# A minibinder against a HIT family protein

## The starting design

The starting design was a largely helical minibinder of 74 residues, set against a HIT family protein from the TACK group. All structures and outcomes described here were predicted by computation, and none was measured in an experiment.

Target sequence: MICPFCKQDFSRELIHEGDYWRVTLHENQYYLGRCMIILKRHLEDPIQLSRVEVEELINLTIKYVKVLREMFNPNLFNYAMLGNIVRHVHLHIIPRYSSERTYNGLKFIDENWGKHYYPYPEFKIPEESFRKLRDEIKIYWNRVE

Starting binder sequence: QESLDELAKRFLEDLKEIAKSGGGSVAKPLIYLLAKQVLKKAPGNEEVKELAEEIYDEFPEADFYVVVDFDRFQ

Computed backbone of the complex, before any changes:
């Protein structure tokens, strides 16, 4: 079975290329600012992560959370490691919102507030808005200490 | 060859040391999530359980939600 993440070109989604991980904007923006942090090497089981890989994952998450707090002030974060469909170690950072946010003329409403983040509807924003969101996140990423 | 129990123990010891090095409140949910993933792999090992509990005690659950896909809606 060919791993989709091993072959995928992430240039469209890419926020930051780390030493061991890629920070990528998620295709579904139902949760405004949701990202995946994807391990560069192929691992199926997070128990196999090295110490430096764990340390970088934590540091990237700290930085991304700071970025989202400055941009959108989410109320809470959910963190999920999924892997049933794509068997490649990656982390979801899922911001949660108790009230509406507006970005680039679009409204973002977390109707699951108070419940598990799953299930969630398909919510792909226009390509122009996706690229703008990605690029603004990159600007904040480069400013946050 | 390192057994799953030995790998789990070493991983938890590394997480414990990382927790002491810092990361603050933002690091807590990740360390907790990773510890839960490891305990899931060695559920009957009391040394692994004790190490995971030491990590949990450092991070009270008041500030975050952790979703572990392998636990399927615990």

The binder's second helix laid Leu30, Leu33 and Leu34 on a hydrophobic surface formed by a target helix (Val54, Leu57, Ile58, Thr61) and neighbouring strands (Tyr79, Ala80, Met81, Leu91). Binder Leu7, Phe11 and Val38 gathered around target Ile47. Salt bridges joined binder Asp14 to target Arg51 and binder Lys41 to target Asp45, while a binder strand paired with the target's backbone at Tyr79. This design was the initial baseline.

## D14P and Y65W

The candidate combining D14P and Y65W came out behind in the prediction, with no reliable bound arrangement. Binder Asp14 had paired with target Arg51, and binder Tyr65 had rested on target Leu76. Proline removes the charge and may have distorted the first helix, while tryptophan may have been too bulky, but their effects could not be separated.

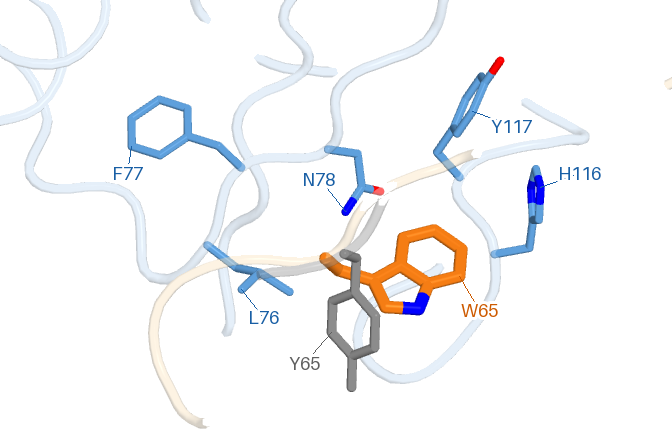
Y65W near target Leu76, Phe77 and Asn78, with the old side chain in gray, the new one in orange and target residues in blue. The close-ups each come from a single predicted structure, whose polar contacts are dashed; the text goes by what most predictions agree on, which may be fewer bonds.

## L30F

L30F was expected to reduce affinity greatly. Binder Leu30 had nestled among target Leu57, Ile58, Thr61, Tyr79 and Leu91, and with phenylalanine the binder could not be placed with confidence. A rigid aromatic ring probably fitted this pocket less well than the smaller, branched leucine.

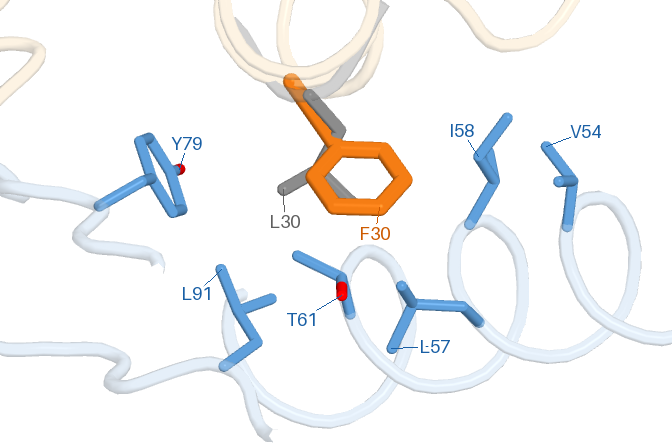
L30F among target Leu57, Ile58, Thr61, Tyr79 and Leu91.

## L34A

Predicted binding was sharply reduced by L34A. Binder Leu34 had spanned target Val54 and Met81, linking the helix and strand sides of the site. No dependable complex emerged with alanine, whose methyl group was presumably too short to fill that space.

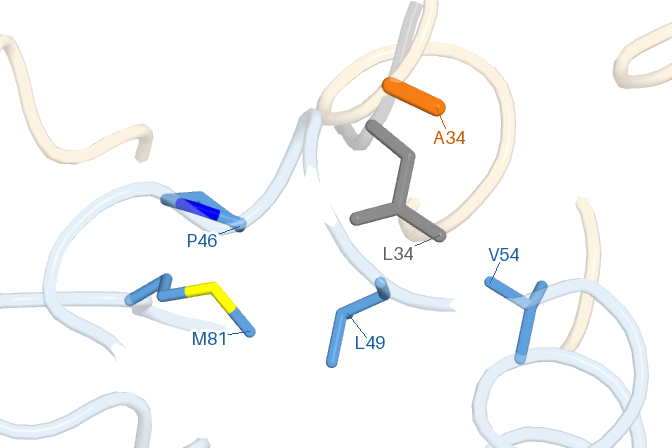
L34A with target Pro46, Leu49, Val54 and Met81.

## V38D

The substitution V38D was predicted to be highly damaging. Val38, on the binder's second helix, had leaned on target Ile47, and the candidate's placement became uncertain. The likely cost was holding a carboxylate, which prefers water, against a hydrocarbon side chain.

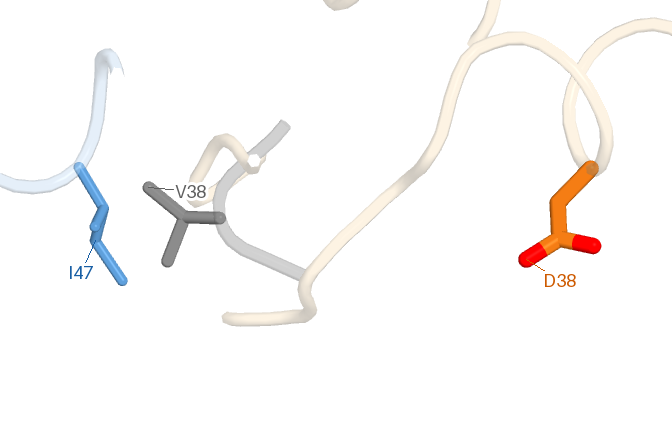
V38D beside target Ile47, with the candidate laid onto the earlier design's pose.

## Q37L

Q37L left predicted binding essentially unchanged. Gln37, also on the binder's second helix, had touched target Pro46, and leucine reached target Met81 as well. The added nonpolar contact brought no clear benefit, and the baseline kept glutamine.

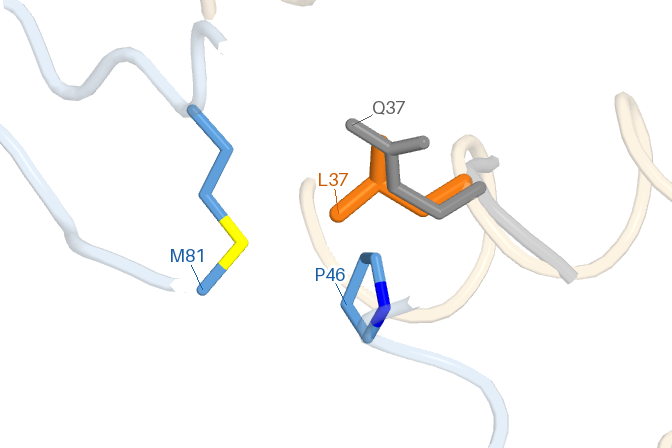
Q37L with target Pro46 and Met81.

## Q37I

With Q37I, the candidate came out about level in the prediction and was not retained. Isoleucine likewise added target Met81 to the contact with Pro46. The position appeared to accept either branching pattern.

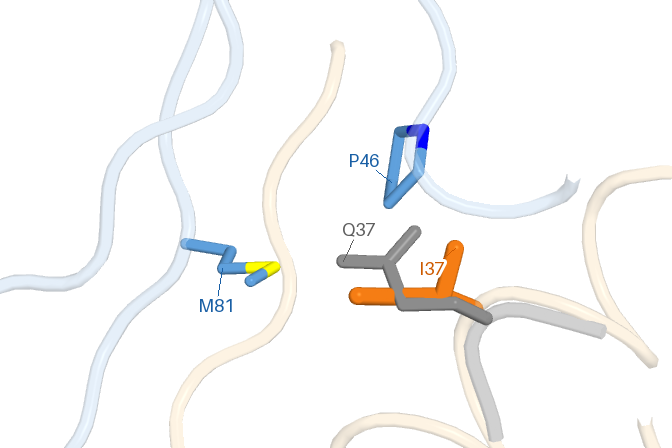
Q37I with target Pro46 and Met81.

## L15K and L30D

Together, L15K and L30D fell far behind in the prediction and gave no trustworthy binding mode. Binder Leu15 had only grazed target Val54, whereas Leu30 had occupied the hydrophobic pocket. Burying a charge there was the more obvious explanation, although lysine in the first helix may also have contributed.

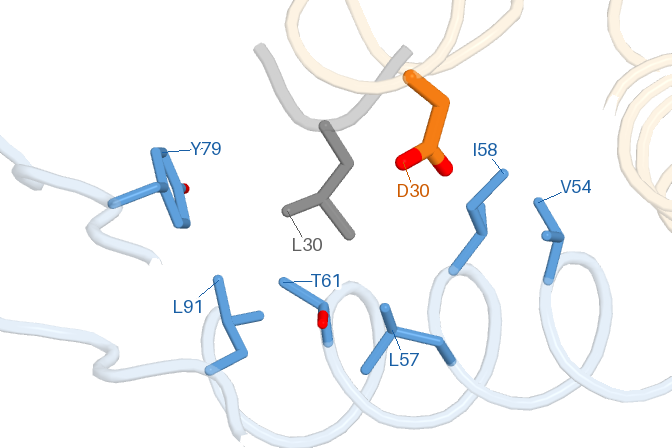
L30D among target Leu57, Ile58, Tyr79 and Leu91, with the candidate laid onto the earlier design's pose.

## K41Y

K41Y was predicted to be tolerated, with no gain. Tyrosine replaced the salt bridge to target Asp45 with a hydrogen bond and lay against both Asp45 and Ile47, while binder Gln37 lost touch with target Pro46. These changes seemed to cancel, and the baseline stood.

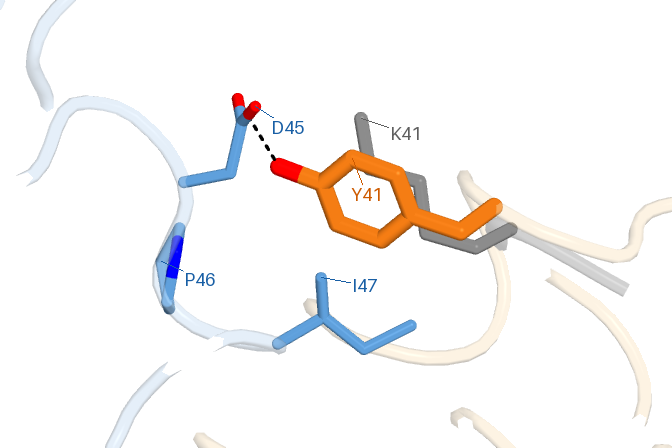
K41Y with target Asp45, Pro46 and Ile47.

## L34T

A large loss of affinity was expected from L34T. As with alanine, no convincing complex remained once the leucine between target Val54 and Met81 was gone. Threonine is shorter and more polar, so both results suggested a need for nonpolar reach at this position.

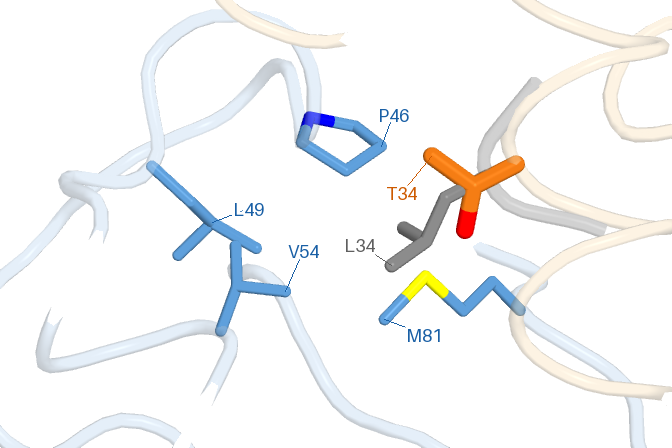
L34T with target Pro46, Leu49, Val54 and Met81.

## L33F

L33F reduced predicted binding. Binder Leu33 had lain along target Tyr79, Ala80 and Met81, and phenylalanine left the binder's position in doubt. The ring may have been too broad or stiff to sit against this strand.

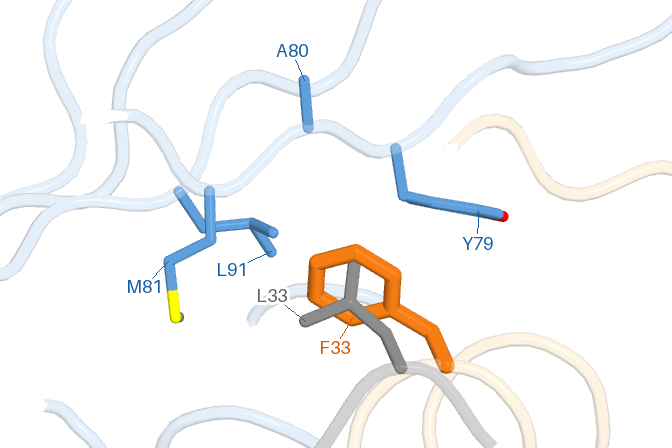
L33F with target Tyr79, Ala80, Met81 and Leu91.

## L33M and R72M

The pair L33M and R72M made little difference to predicted binding and was not kept. Binder Met33 preserved leucine's contacts and added target Leu91, suggesting that a flexible chain could fit where a ring had not. Loop residue 72 exchanged a glancing contact with target Asn84 for packing against target Tyr118, and the salt bridge from binder Asp14 to target Arg51 disappeared.

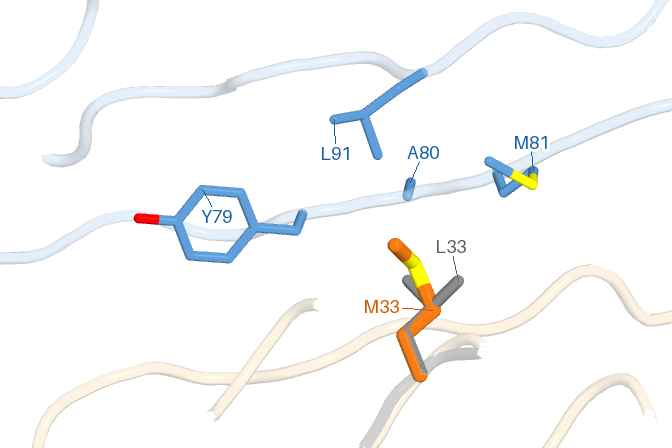
L33M with target Tyr79, Ala80, Met81 and Leu91.

## G23S

G23S was expected to enhance affinity, and this candidate became the baseline. Gly23, in a binder loop, had brushed target Ile62, yet serine made no lasting contact with the target. Elsewhere, binder Gln37 gained a hydrogen bond to the backbone of target Met81, binder Tyr65 met target Tyr79, and binder Asp14 lost its salt bridge. Local contacts did not explain the gain, though serine may have acted indirectly by restricting the loop.

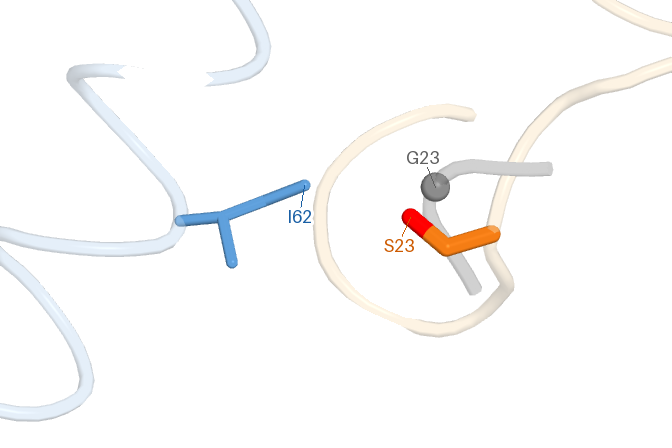
G23S near target Ile62.

## G24D, V38A and V67T

The combination of G24D, V38A and V67T came out ahead in the prediction and was carried forward. Binder Asp24 settled against target Ile62, where glycine had made no steady contact, and binder Ala38 largely withdrew from target Ile47. In the binder's strand, Thr67 kept valine's backbone hydrogen bonds to target Tyr79 and Met81 and its contact with Ala80, but traded packing against His116 and Tyr117 for a hydrogen bond to His116.

Threonine offers a hydroxyl on a valine-like shape, a plausible advantage beside histidine. However, packing also shifted around binder Phe11, Leu30 and Leu34, and no single substitution could be credited. The acceptance of Ala38 suggested that V38D had suffered more from its charge than from the loss of valine.

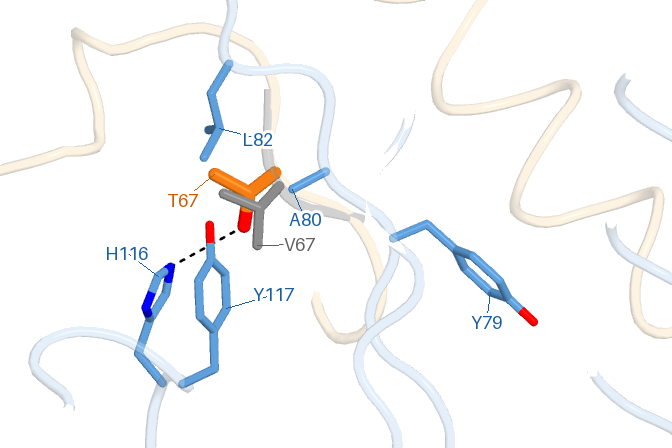
V67T with target Tyr79, Ala80, His116 and Tyr117.

## Q37I and K41R

Predicted binding improved with Q37I and K41R, and both entered the baseline. Binder Ile37 still touched target Pro46 and Met81, while binder Arg41 retained the salt bridge to target Asp45 and the contact with Ile47. Among other shifts, binder Leu30 regained target Tyr79 and released Leu57. With the substituted positions keeping their partners, the contacts offered no clear cause. Q37I alone had been neutral on an earlier baseline, so the gain could have reflected arginine, the pairing or the new background.

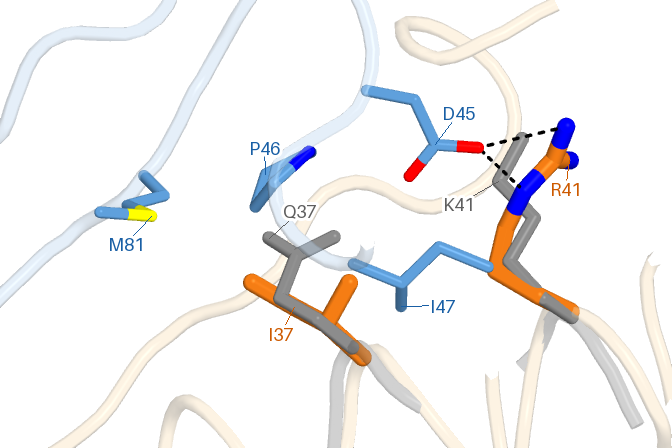
K41R and Q37I with target Asp45, Pro46, Ile47 and Met81.

## L30F and F73Y

L30F with F73Y was predicted to be severely damaging. Binder Phe30 kept leucine's partners and added target Leu57, while Tyr73, in the terminal loop, lost phenylalanine's contact with target Pro46. Binder Asp14 recovered its salt bridge, but binder Phe11, Ile18 and Val26 each gave up some packing. Since L30F had also fared badly alone, the ring probably disturbed the seating of the helices despite touching more of the pocket.

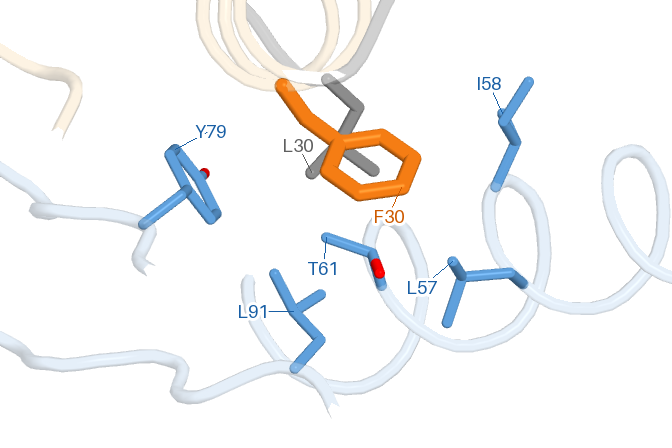
L30F with target Leu57, Ile58, Thr61, Tyr79 and Leu91.

## P29W, I31V and R72K

Expected affinity held roughly steady with P29W, I31V and R72K, which were not adopted. Binder Trp29 rested on target Tyr79 as proline had, while Val31 and Lys72 kept only marginal contact with target Ile58 and Asn84, respectively. New packing of binder Val26 on target Tyr79 and binder Leu30 on target Leu57 may have compensated.

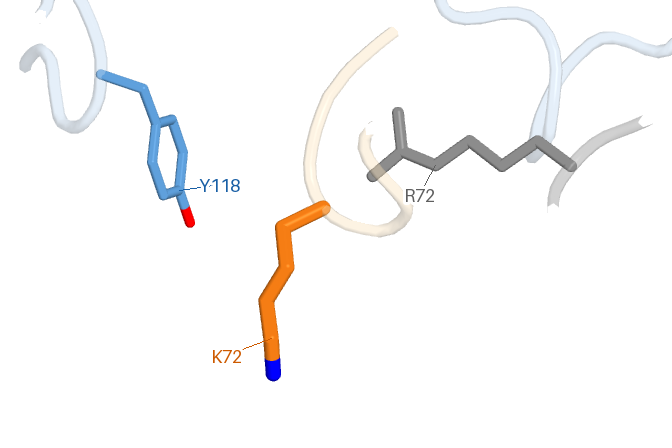
R72K with target Tyr118, the old binder being laid onto the new pose.

## D71K

D71K was predicted to be advantageous and gave a new baseline. Asp71, in the binder's terminal loop, had scarcely reached target Asn84, whereas Lys71 packed against it and formed a hydrogen bond through its own backbone. Binder Asp69 also gained a hydrogen bond to Asn84, and binder Tyr65 returned to target Leu76. Lysine formed no salt bridge with the target, so the benefit may have come from a better seated loop.

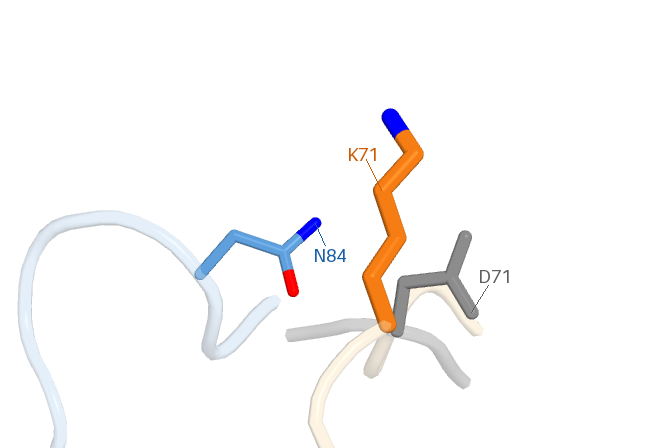
D71K beside target Asn84.

## F70G

The F70G candidate came out behind in the prediction. Binder Phe70 had covered target Pro46, Met81, Leu82 and Gly83, while glycine merely skimmed Asn84. Binder Phe11, Leu30 and Leu33 lost contacts too, suggesting that the ring anchored the loop and helped steady the helices.

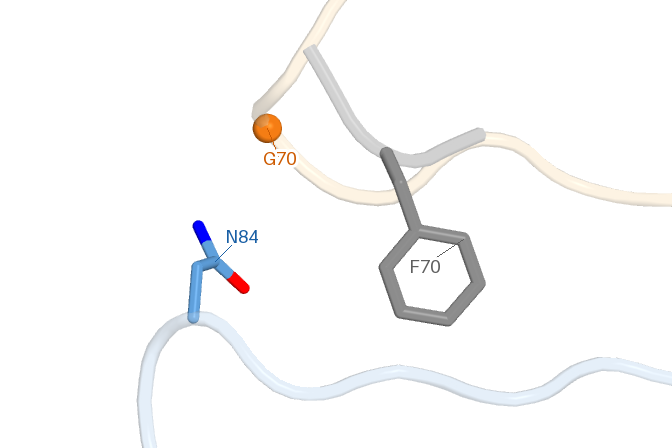
F70G with target Asn84, the old binder being laid onto the new pose.

## The final design

The best design was the baseline reached with D71K, which also carried G23S, G24D, Q37I, V38A, K41R and V67T. It came out far ahead of the starting design in the prediction, with a confidently modelled interface.

Final binder sequence: QESLDELAKRFLEDLKEIAKSGSDSVAKPLIYLLAKIALKRAPGNEEVKELAEEIYDEFPEADFYVTVDFKRFQ

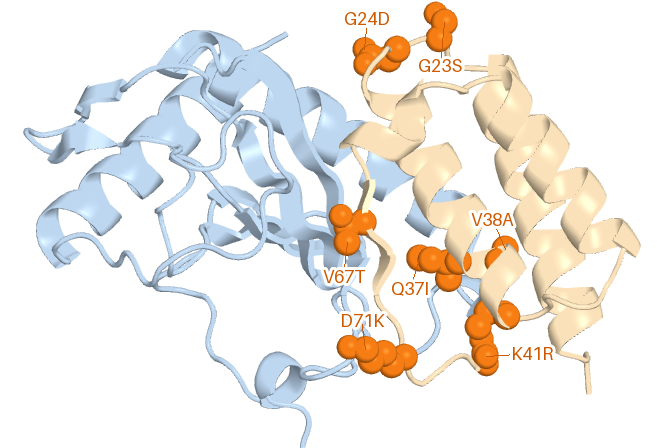
The whole final complex, with the target in pale blue, the binder in pale orange and side chains that differ from the start as orange spheres.

## What the target wants from a binder

The predictions favored an aliphatic core of closely matched size on the binder's second helix: leucine at 30 in the pocket by target Ile58, Tyr79 and Leu91, leucine at 34 between target Val54 and Met81, and leucine or methionine at 33. Phenylalanine at 30 or 33, short side chains at 34 and aspartate at 38 were disfavored. Aspartate at 30 and proline at 14 were also suspect, although each was tried only in combination.

Around this core, the predictions allowed more variety. Binder position 37 accepted glutamine, leucine or isoleucine, and position 41 accepted lysine, arginine or tyrosine, all able to donate a hydrogen bond to target Asp45. The preferred design paired Ile37 with Arg41 and had serine and aspartate in place of the loop glycines at 23 and 24.

The predictions also favored a binder strand paired with the target backbone from Tyr79 to Gly83. In the best design, binder Thr67 hydrogen-bonded to target His116, binder Asp69 and Lys71 engaged target Asn84, and Phe70 supplied hydrophobic bulk that was better kept than removed.